Sequence changes in a nanobody designed against an ABM domain-containing protein

The target is an ABM domain-containing protein from an Acidimicrobiaceae bacterium.

Target sequence: MRFIQIIESEGDATQELADVQGYAEMARGDDTVKVERVTVCSDRNRPGVVVSIAEFASWESAKQNDEHEITQEASEAAPDGTTYRDLDVHGVVEIGD

Starting nanobody, numbered sequentially along the chain: QVQLVESGGGLVQAGGSLRLSCAASGSDISYAIMGWYRQAPGKQRELVAAIFVRGMKIYADSVKGRFTISRDNAKNTVYLQMNSLKPGDTAVYYCNLAEYSEDGSADYWGQGTQVTVSS

Backbone model:
């Protein structure tokens, strides 16, 4: 079952996107990095709120990714008030042709 | 034009310390991922440490606990504090500035500073 973590923190979406891009480059070819996609968003209704959507093949792979040193360093650097929502994906329905 | 100037290299005995500096101009490092890389003769350039825009730091396994990356955004300068130096740390150390924008990415490199660790 695919797994999604939604990460909400104060910050700047442009700065967060730059860091995600740098992380992705450093993770290239590293099989121990389990995150498959990160989507970085600003919240239209709350200035200064960044919402990141991290996708994993499973909850188990996300737990393995939590043990990775880079993930631990990112968690330690996260602003106070950062929140996490852990979501099991039951399916995806495409609307349209 | 972005320019990076490294300084602080030199000859040091094993067990000693050095502090490298990288002064940047032409770009605001507070919006960039800053890194230190090194290259020994006959080897590929390798990442030593990086500091991300939002403050996360990463280190190569070989330098963890001995090296510390930091930045001073007001001086537009990034540092590498190198403690407990070993002969295997001998290399040319390069400062890297990585910018990411909607138009893509750009990397900038300094000329390098030699670090030589004698036994």
């Amino acid at each position: 079952m695919r797994f999604i973590q939604i990460i909400e923190s104060e910050g700047d979406a442009t700065q967060e996107l730059a860091d995600v891009q740098g992380y992705a480059e450093m993770a290239r070819g590293d099989d121990t990095v389990k995150v498959e996609r990160v989507t970085v968003c600003s919240d239209r209704n709350r200035p200064g709120v960044v919402v990141s959507i991290a996708e994993f093949a499973s909850w188990e792979s996300a737990k393995q990714n939590d043990e990775h040193e880079i993930t631990q360093e990112a968690s330690e650097a996260a602003p106070d008030g950062t929140t996490y929502r852990d979501l099991d994906v039951h399916g995806v329905v495409e609307i349209g042709d | 034009q972005v320019q990076l100037v490294e300084s602080g290299g030199g000859l040091v005995q094993a067990g000693g310390s050095l502090r490298l500096s990288c002064a940047a101009s032409g770009s605001d490092i507070s919006y960039a991922i800053m890194g230190w890389y090194r290259q020994a003769p006959g080897k590929q350039r390798e990442l030593v440490a990086a500091i991300f825009v939002r403050g996360m730091k990463i280190y190569a396994d070989s330098v963890k606990g001995r090296f510390t990356i930091s930045r001073d955004n007001a001086k537009n300068t990034v540092y590498l504090q190198m403690n407990s130096l070993k002969p295997g740390d001998t290399a040319v150390y390069y400062c890297n500035l990585a910018e990411y924008s909607e138009d893509g990415s750009a990397d900038y490199w300094g000329q390098g500073t030699q670090v030589t660790v004698s036994s």

All structures are computed, and every gain or loss in binding reflects a model's assessment of the interface rather than a measurement.

Design 1 applies F52Y, R54K and S101F to the starting sequence. In the nanobody's CDR2, Phe52 rests against target Asp19, Gly22, Tyr23 and Met26, while Arg54 forms a salt bridge with target Glu16, lies against Gln15 and hydrogen-bonds to Asp19 and the Glu10 backbone. Ser101 in CDR3 grazes target Gln21. Predicted binding is much weaker. Tyr52 keeps the same neighbors and Phe101 adds a backbone hydrogen bond, but Lys54 loses target Glu10 and Gln15, a possible cause.

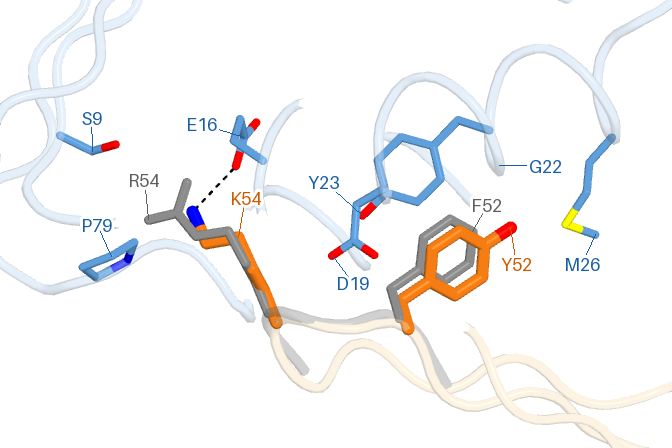
R54K and F52Y near target Glu16, Asp19, Tyr23 and Met26, with old side chains gray, new ones orange and target residues blue. These views use one predicted model apiece and draw its polar contacts as dashes; the text follows the consensus of the predictions, so the two can differ.

Design 2 makes one CDR2 change, V53A. Val53 sits against target Gln15 and Asp19 and bonds to Asp19 through its backbone. The variant is a better predicted binder and becomes the parent sequence. Ala53 keeps that bond and the Gln15 contact, and the backbone of nanobody Ser30 gains a hydrogen bond to Gln15. The smaller side chain may let the neighboring loops settle against this target helix.

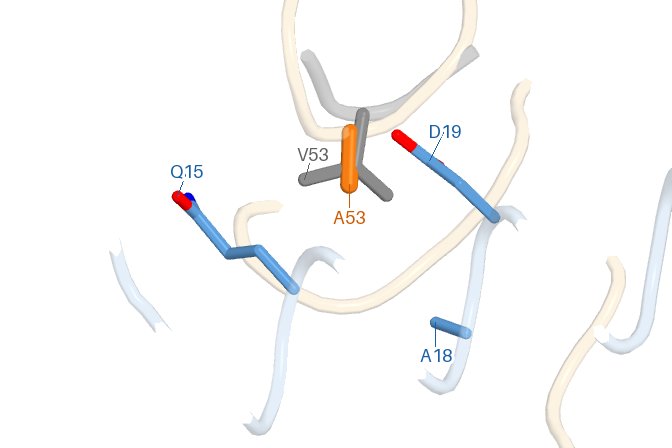
V53A beside target Gln15, Ala18 and Asp19.

Design 3 combines S30R and I33W in CDR1 with A53S and I58V in CDR2. Ser30 and Ala53 engage target Gln15, Ile33 touches target Gly22, and Ile58 touches target Met26. The set is predicted to be strongly deleterious. Trp33 spreads across target Asp19, Gly22 and Met26, and Ser53 adds a bond to Asp19, but nanobody Arg54 loses its contacts with target Ser9 and Gln15. The added bulk may shift the loops.

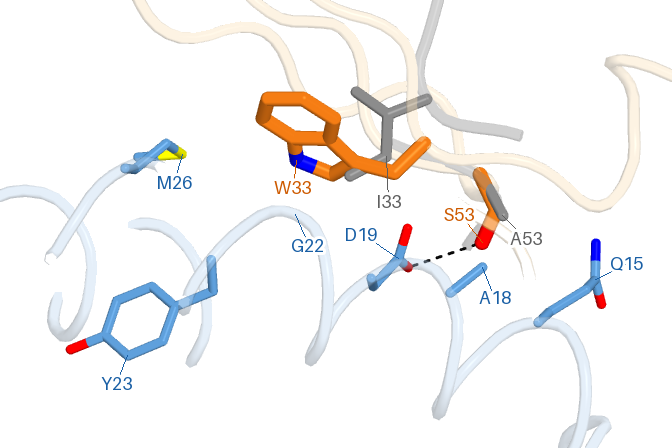
I33W and A53S near target Gln15, Asp19, Gly22 and Met26.

Design 4 carries A53V, K57T and I58F, all in CDR2. Ala53 meets target Gln15 and Asp19, Lys57 skims target Glu73, and Ile58 contacts target Met26. This variant is predicted to bind more weakly than the parent sequence. Phe58 gains target Ile70, but nanobody Ser30 and Tyr31 both lose Gln15. That undoes a gain from design 2, casting suspicion on the restored valine.

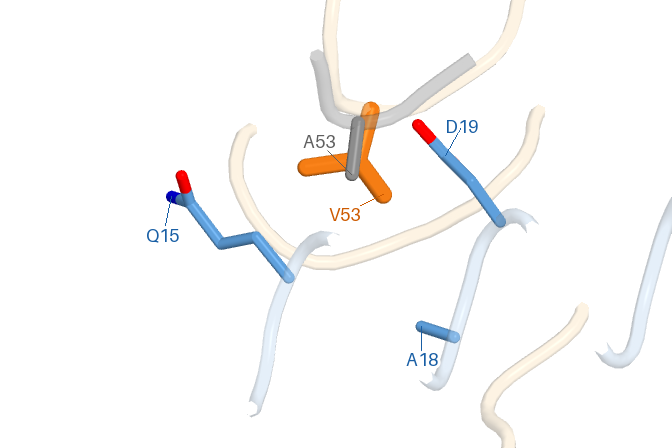
A53V next to target Gln15, Ala18 and Asp19.

Design 5 introduces Y31S, R54N, Y100G and S101H. Tyr31 in CDR1 contacts target Thr14 and Gln15, and Arg54 bonds to target Ser9, Glu10, Glu16 and Asp19. In CDR3, Tyr100 covers target Gln21 and Gly22, with Ser101 at the edge. Predicted binding is far weaker, and the nanobody cannot be placed reliably. Removing two aromatic rings and the arginine together probably takes away too much of the interface.

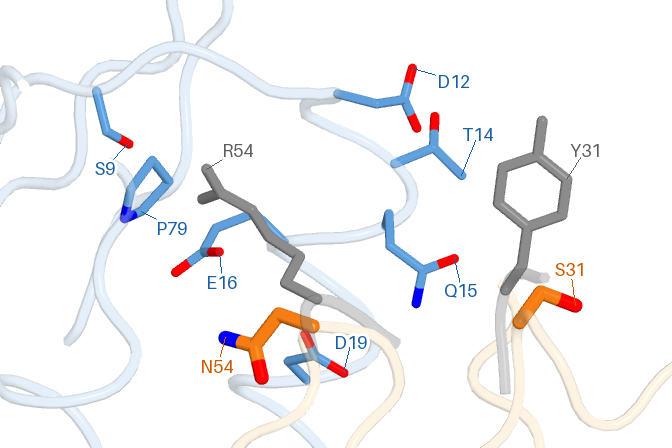
R54N and Y31S near target Thr14, Gln15, Glu16 and Asp19.

Design 6 tests K57T alone, at a lysine that only brushes target Glu73. The change is predicted to be neutral, and the parent sequence stays. Thr57 is just as peripheral, so this change is unlikely to explain design 4.

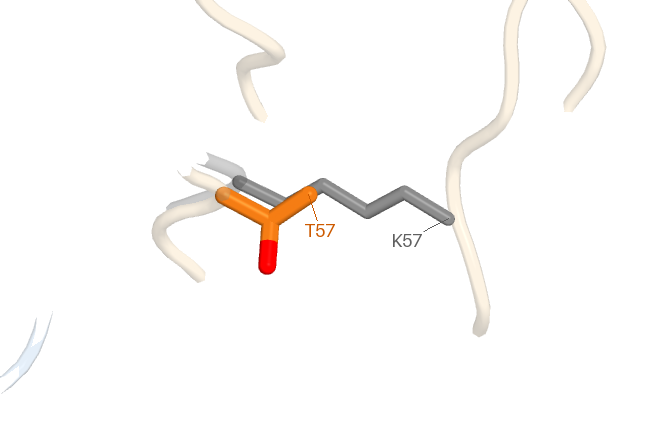
K57T, with no target residue close enough to be drawn.

Design 7 brings together S30W, Y31T, M56A and E102D. Ser30 and Tyr31 meet the target around Thr14 and Gln15, Met56 in CDR2 lies along target Glu73, Ala74 and Ala77, and Glu102 in CDR3 has no stable partner. The combination is predicted to be beneficial and is carried forward. Trp30 keeps the backbone bond to target Gln15 and adds contact with Asp12 and Gln15, while Thr31 preserves the tyrosine's partners. Ala56 gives up target Ala77, and nanobody Phe52 regains target Tyr23. The broad tryptophan ring may help, but no change is isolated.

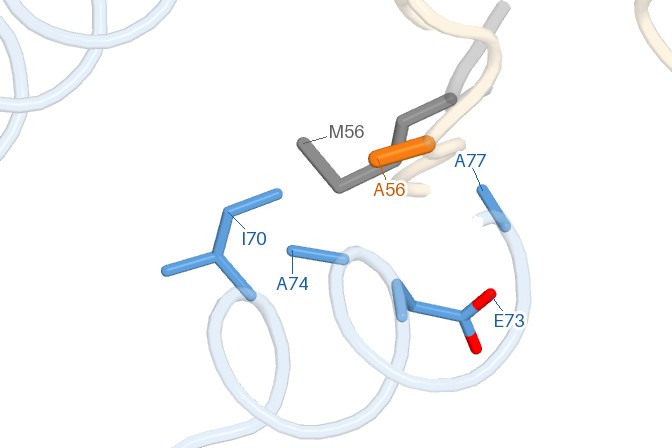
M56A facing target Ile70, Glu73, Ala74 and Ala77.

Design 8 adds K57T, I58F and Y100F to the new parent sequence. Lys57 remains peripheral, Ile58 now only grazes target Met26, Glu69 and Ile70, and Tyr100 covers target Gln21, Gly22 and Glu25. Predicted binding is stronger, and all three changes are kept. Phe58 contacts target Tyr23, Met26, Glu69, Ile70 and Glu73, while Phe100 holds Gln21 and Gly22. The ring at 58 plausibly fills a partly hydrophobic site between target helices, although it did not rescue design 4, which had Val53.

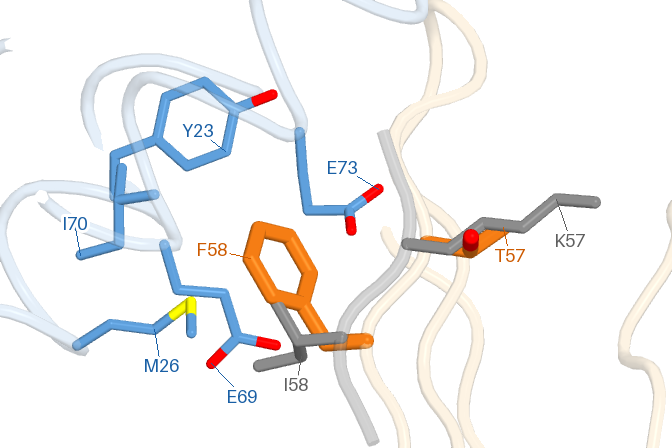
I58F and K57T, with target Tyr23, Met26, Glu69, Ile70 and Glu73.

Design 9 comprises A53N, F58P and S101G. Ala53 sits by target Gln15 and Asp19, Phe58 spans the site around target Met26 and Ile70, and Ser101 skims target Gln21. Together the changes are expected to hurt substantially. Pro58 retains only Met26, and nanobody Trp30 loses target Asp12. Asn53 adds hydrogen bonds to target Gln15 and Asp19, which apparently do not offset the lost packing.

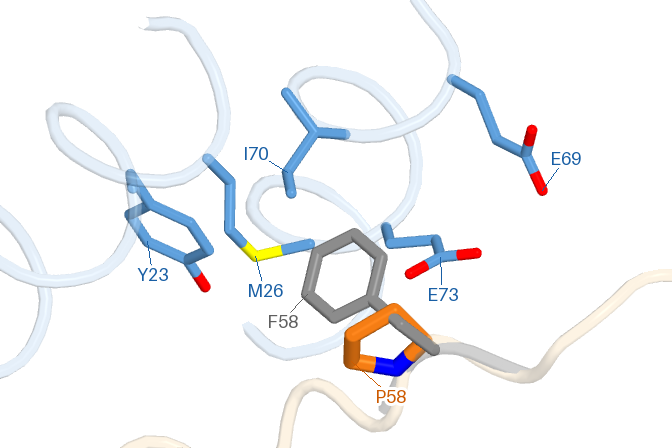
F58P near target Tyr23, Met26, Glu69, Ile70 and Glu73.

Design 10 alters CDR2 with F52V, R54Y and F58I. Both phenylalanines contact target Tyr23 and Met26, and Arg54 pairs with target Glu16. The result is a much poorer predicted binder, with no dependable modelled orientation. The loop loses its salt bridge and both original rings at once, so their contributions cannot be separated.

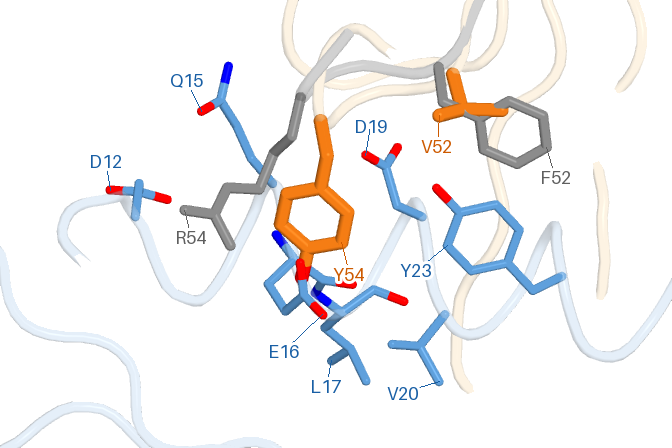
R54Y and F52V laid onto the parent's pose, near target Gln15, Glu16, Asp19 and Tyr23.

Design 11 makes A53V by itself, where alanine touches target Gln15 and bonds to Asp19. Predicted binding is much weaker. Val53 adds packing against Asp19, but nanobody Trp30 loses both target Asp12 and Gln15. As in designs 2 and 4, the branched side chain appears to keep CDR1 from seating closely.

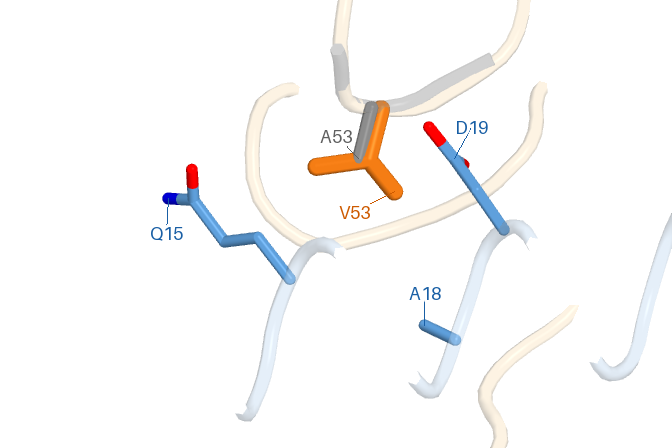
A53V alongside target Gln15, Ala18 and Asp19.

Design 12 has the single change I33M. In the parent sequence, Ile33 lightly contacts target Ala18, Asp19 and Gly22. The variant is predicted to bind far more weakly. Met33 presses against Gly22, while nanobody Trp30 and Thr31 lose packing against target Gln15. A longer side chain here may displace CDR1, which would also fit the result with tryptophan in design 3.

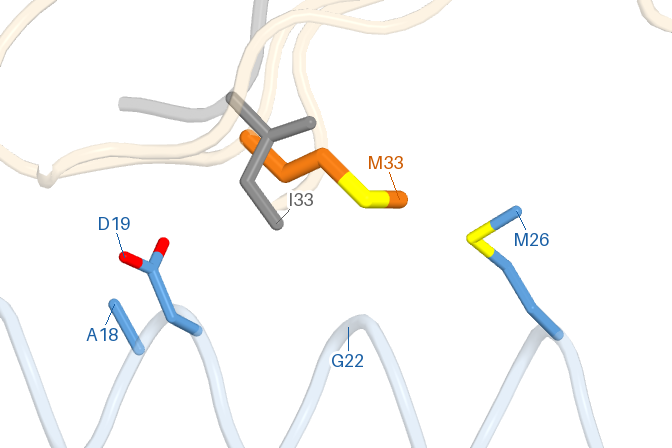
I33M near target Ala18, Asp19, Gly22 and Met26.

Design 13 contains I33P, F52S, R54Y and F100L. Ile33, Phe52 and Phe100 all face the target helix around Gly22, and Arg54 binds around target Glu16. These changes are predicted to be highly deleterious, and the modelled complex is too uncertain to assign contacts. As in design 5, loss of the arginine along with aromatic packing is a likely cause.

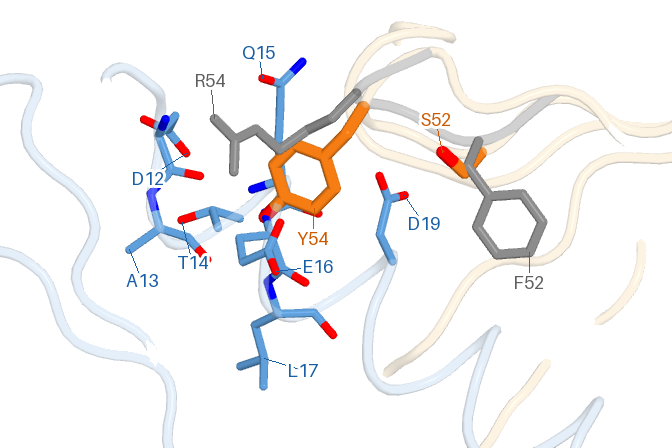
R54Y and F52S laid onto the parent's pose, near target Gln15, Glu16 and Asp19.

Design 14 combines A56L, F58Y, F100L and S101A. Ala56 and Phe58 both contact target Tyr23 and Glu73, Phe100 lies on target Gln21 and Gly22, and Ser101 is marginal. This is a far poorer predicted binder. Tyr58 makes only glancing contacts, Leu100 shifts toward target Leu17 and Ala18, and nanobody Phe52 loses target Gly22 and Tyr23. The larger Leu56 or the added hydroxyl at 58 may disturb the fit of CDR2, though neither is tested alone.

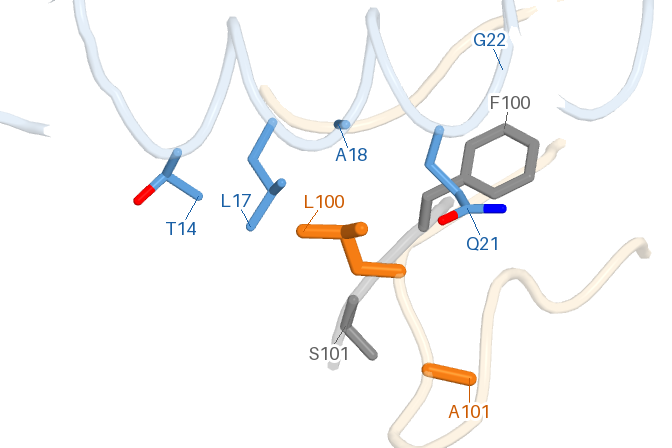
F100L and S101A near target Leu17, Ala18, Gln21 and Gly22.

Design 15 tests R54H. Arg54 hydrogen-bonds to target Ser9 and the Glu10 backbone, forms the Glu16 salt bridge and lies against Gln15 and Asp19. The change is expected to hurt greatly, and no reliable binding mode emerges. Histidine is shorter and mostly uncharged, so it probably cannot reproduce this network on an acidic surface.

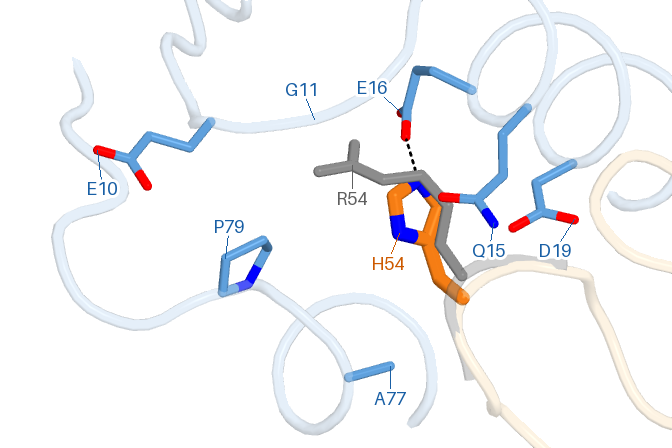
R54H near target Glu10, Gln15, Glu16 and Asp19.

Design 16 makes F100G, removing the ring that covers target Gln21 and Gly22. Predicted binding is much weaker. Gly100 comes only into fleeting contact with target Ala18 and Gln21. Because target Gly22 has no side chain, it exposes a flat patch of helix that an aromatic ring seems well suited to cover.

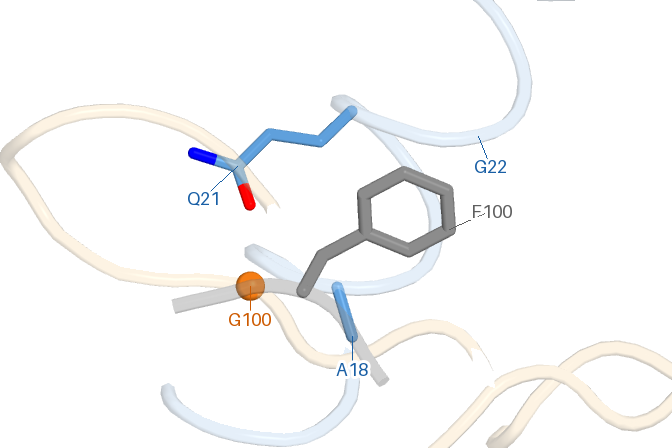
F100G opposite target Ala18, Gln21 and Gly22.

Design 17 tests R54K alone, at the arginine linking target Ser9, Glu10 and Glu16. The variant is predicted to bind much more weakly. Lys54 keeps the Glu16 salt bridge and the backbone bond to Asp19, but loses target Ser9, Glu10 and Gln15, and CDR1 packing loosens. Charge alone therefore seems insufficient without arginine's reach and its branched array of hydrogen-bond donors.

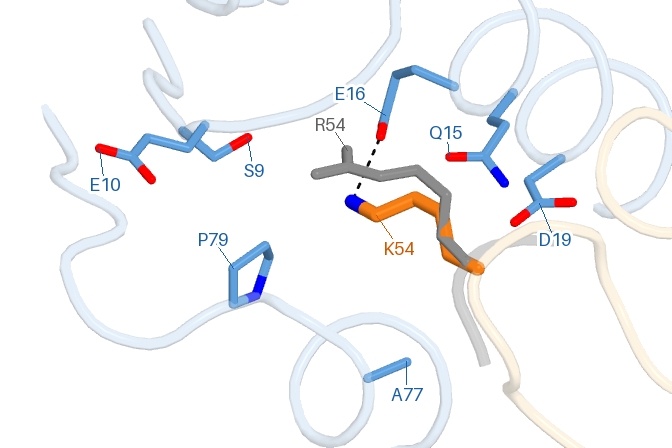
R54K near target Ser9, Glu10, Gln15, Glu16 and Asp19.

Design 18 introduces A98K in CDR3, where alanine makes no lasting target contact. It is a better predicted binder and becomes the parent sequence. Lys98 forms a salt bridge with target Glu25, and nanobody Ser105 gains a hydrogen bond to the same residue. The long, positive side chain appears to engage an acidic group that previously lacked a charged partner.

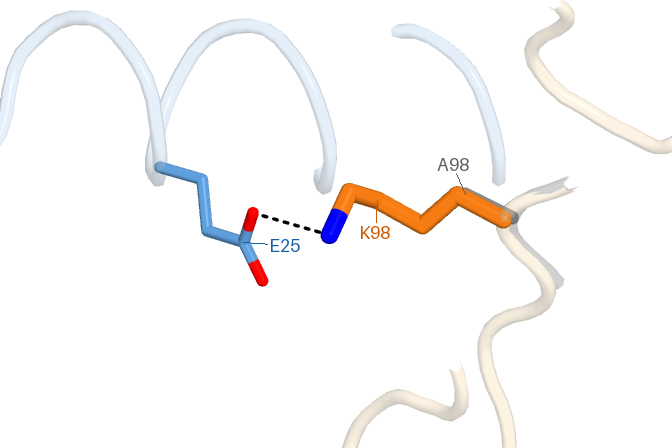
A98K facing target Glu25.

Design 19 makes F100P, at the ring now contacting target Gln21, Gly22 and Glu25. The change is predicted to be strongly deleterious. Pro100 touches target Ala18 instead, and nanobody Lys98 and Ser105 both lose target Glu25. Besides removing the aromatic surface, proline may reshape CDR3 and pull its neighbors out of position.

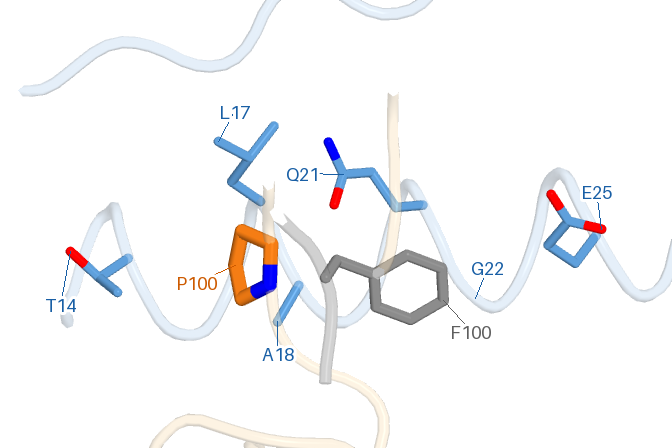
F100P near target Ala18, Gln21, Gly22 and Glu25.

Design 18 is the best overall, and its confidently modelled interface is predicted to bind far more tightly than that of the starting nanobody. It carries S30W, Y31T, V53A, M56A, K57T, I58F, A98K, Y100F and E102D.

Final nanobody sequence: QVQLVESGGGLVQAGGSLRLSCAASGSDIWTAIMGWYRQAPGKQRELVAAIFARGATFYADSVKGRFTISRDNAKNTVYLQMNSLKPGDTAVYYCNLKEFSDDGSADYWGQGTQVTVSS

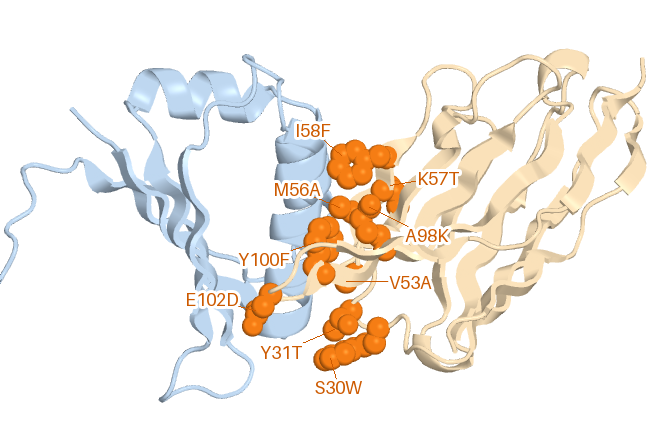
The final complex, with the target pale blue, the nanobody pale orange and side chains that differ from the start as orange spheres.

For this acidic, largely helical site, the predictions favor well-placed positive charges combined with aromatic packing. The clearest preferences are for Arg54 against target Ser9, Glu10 and Glu16, Lys98 against target Glu25, a small alanine at 53, and an aromatic ring at 100 over target Gln21 and Gly22. Phe52 and Phe58 cover target Tyr23 and Met26, and Trp30 and Thr31 flank target Gln15, with Ala56 beside target Glu73, though these positions were changed only in groups. Position 57 appears to matter little.

The predictions argue against replacing Arg54, even with lysine, against larger side chains at 33 or 53, and against glycine or proline at 100. A new local contact is not enough for stronger predicted binding, and often comes with lost packing elsewhere, especially between CDR1 and target Gln15.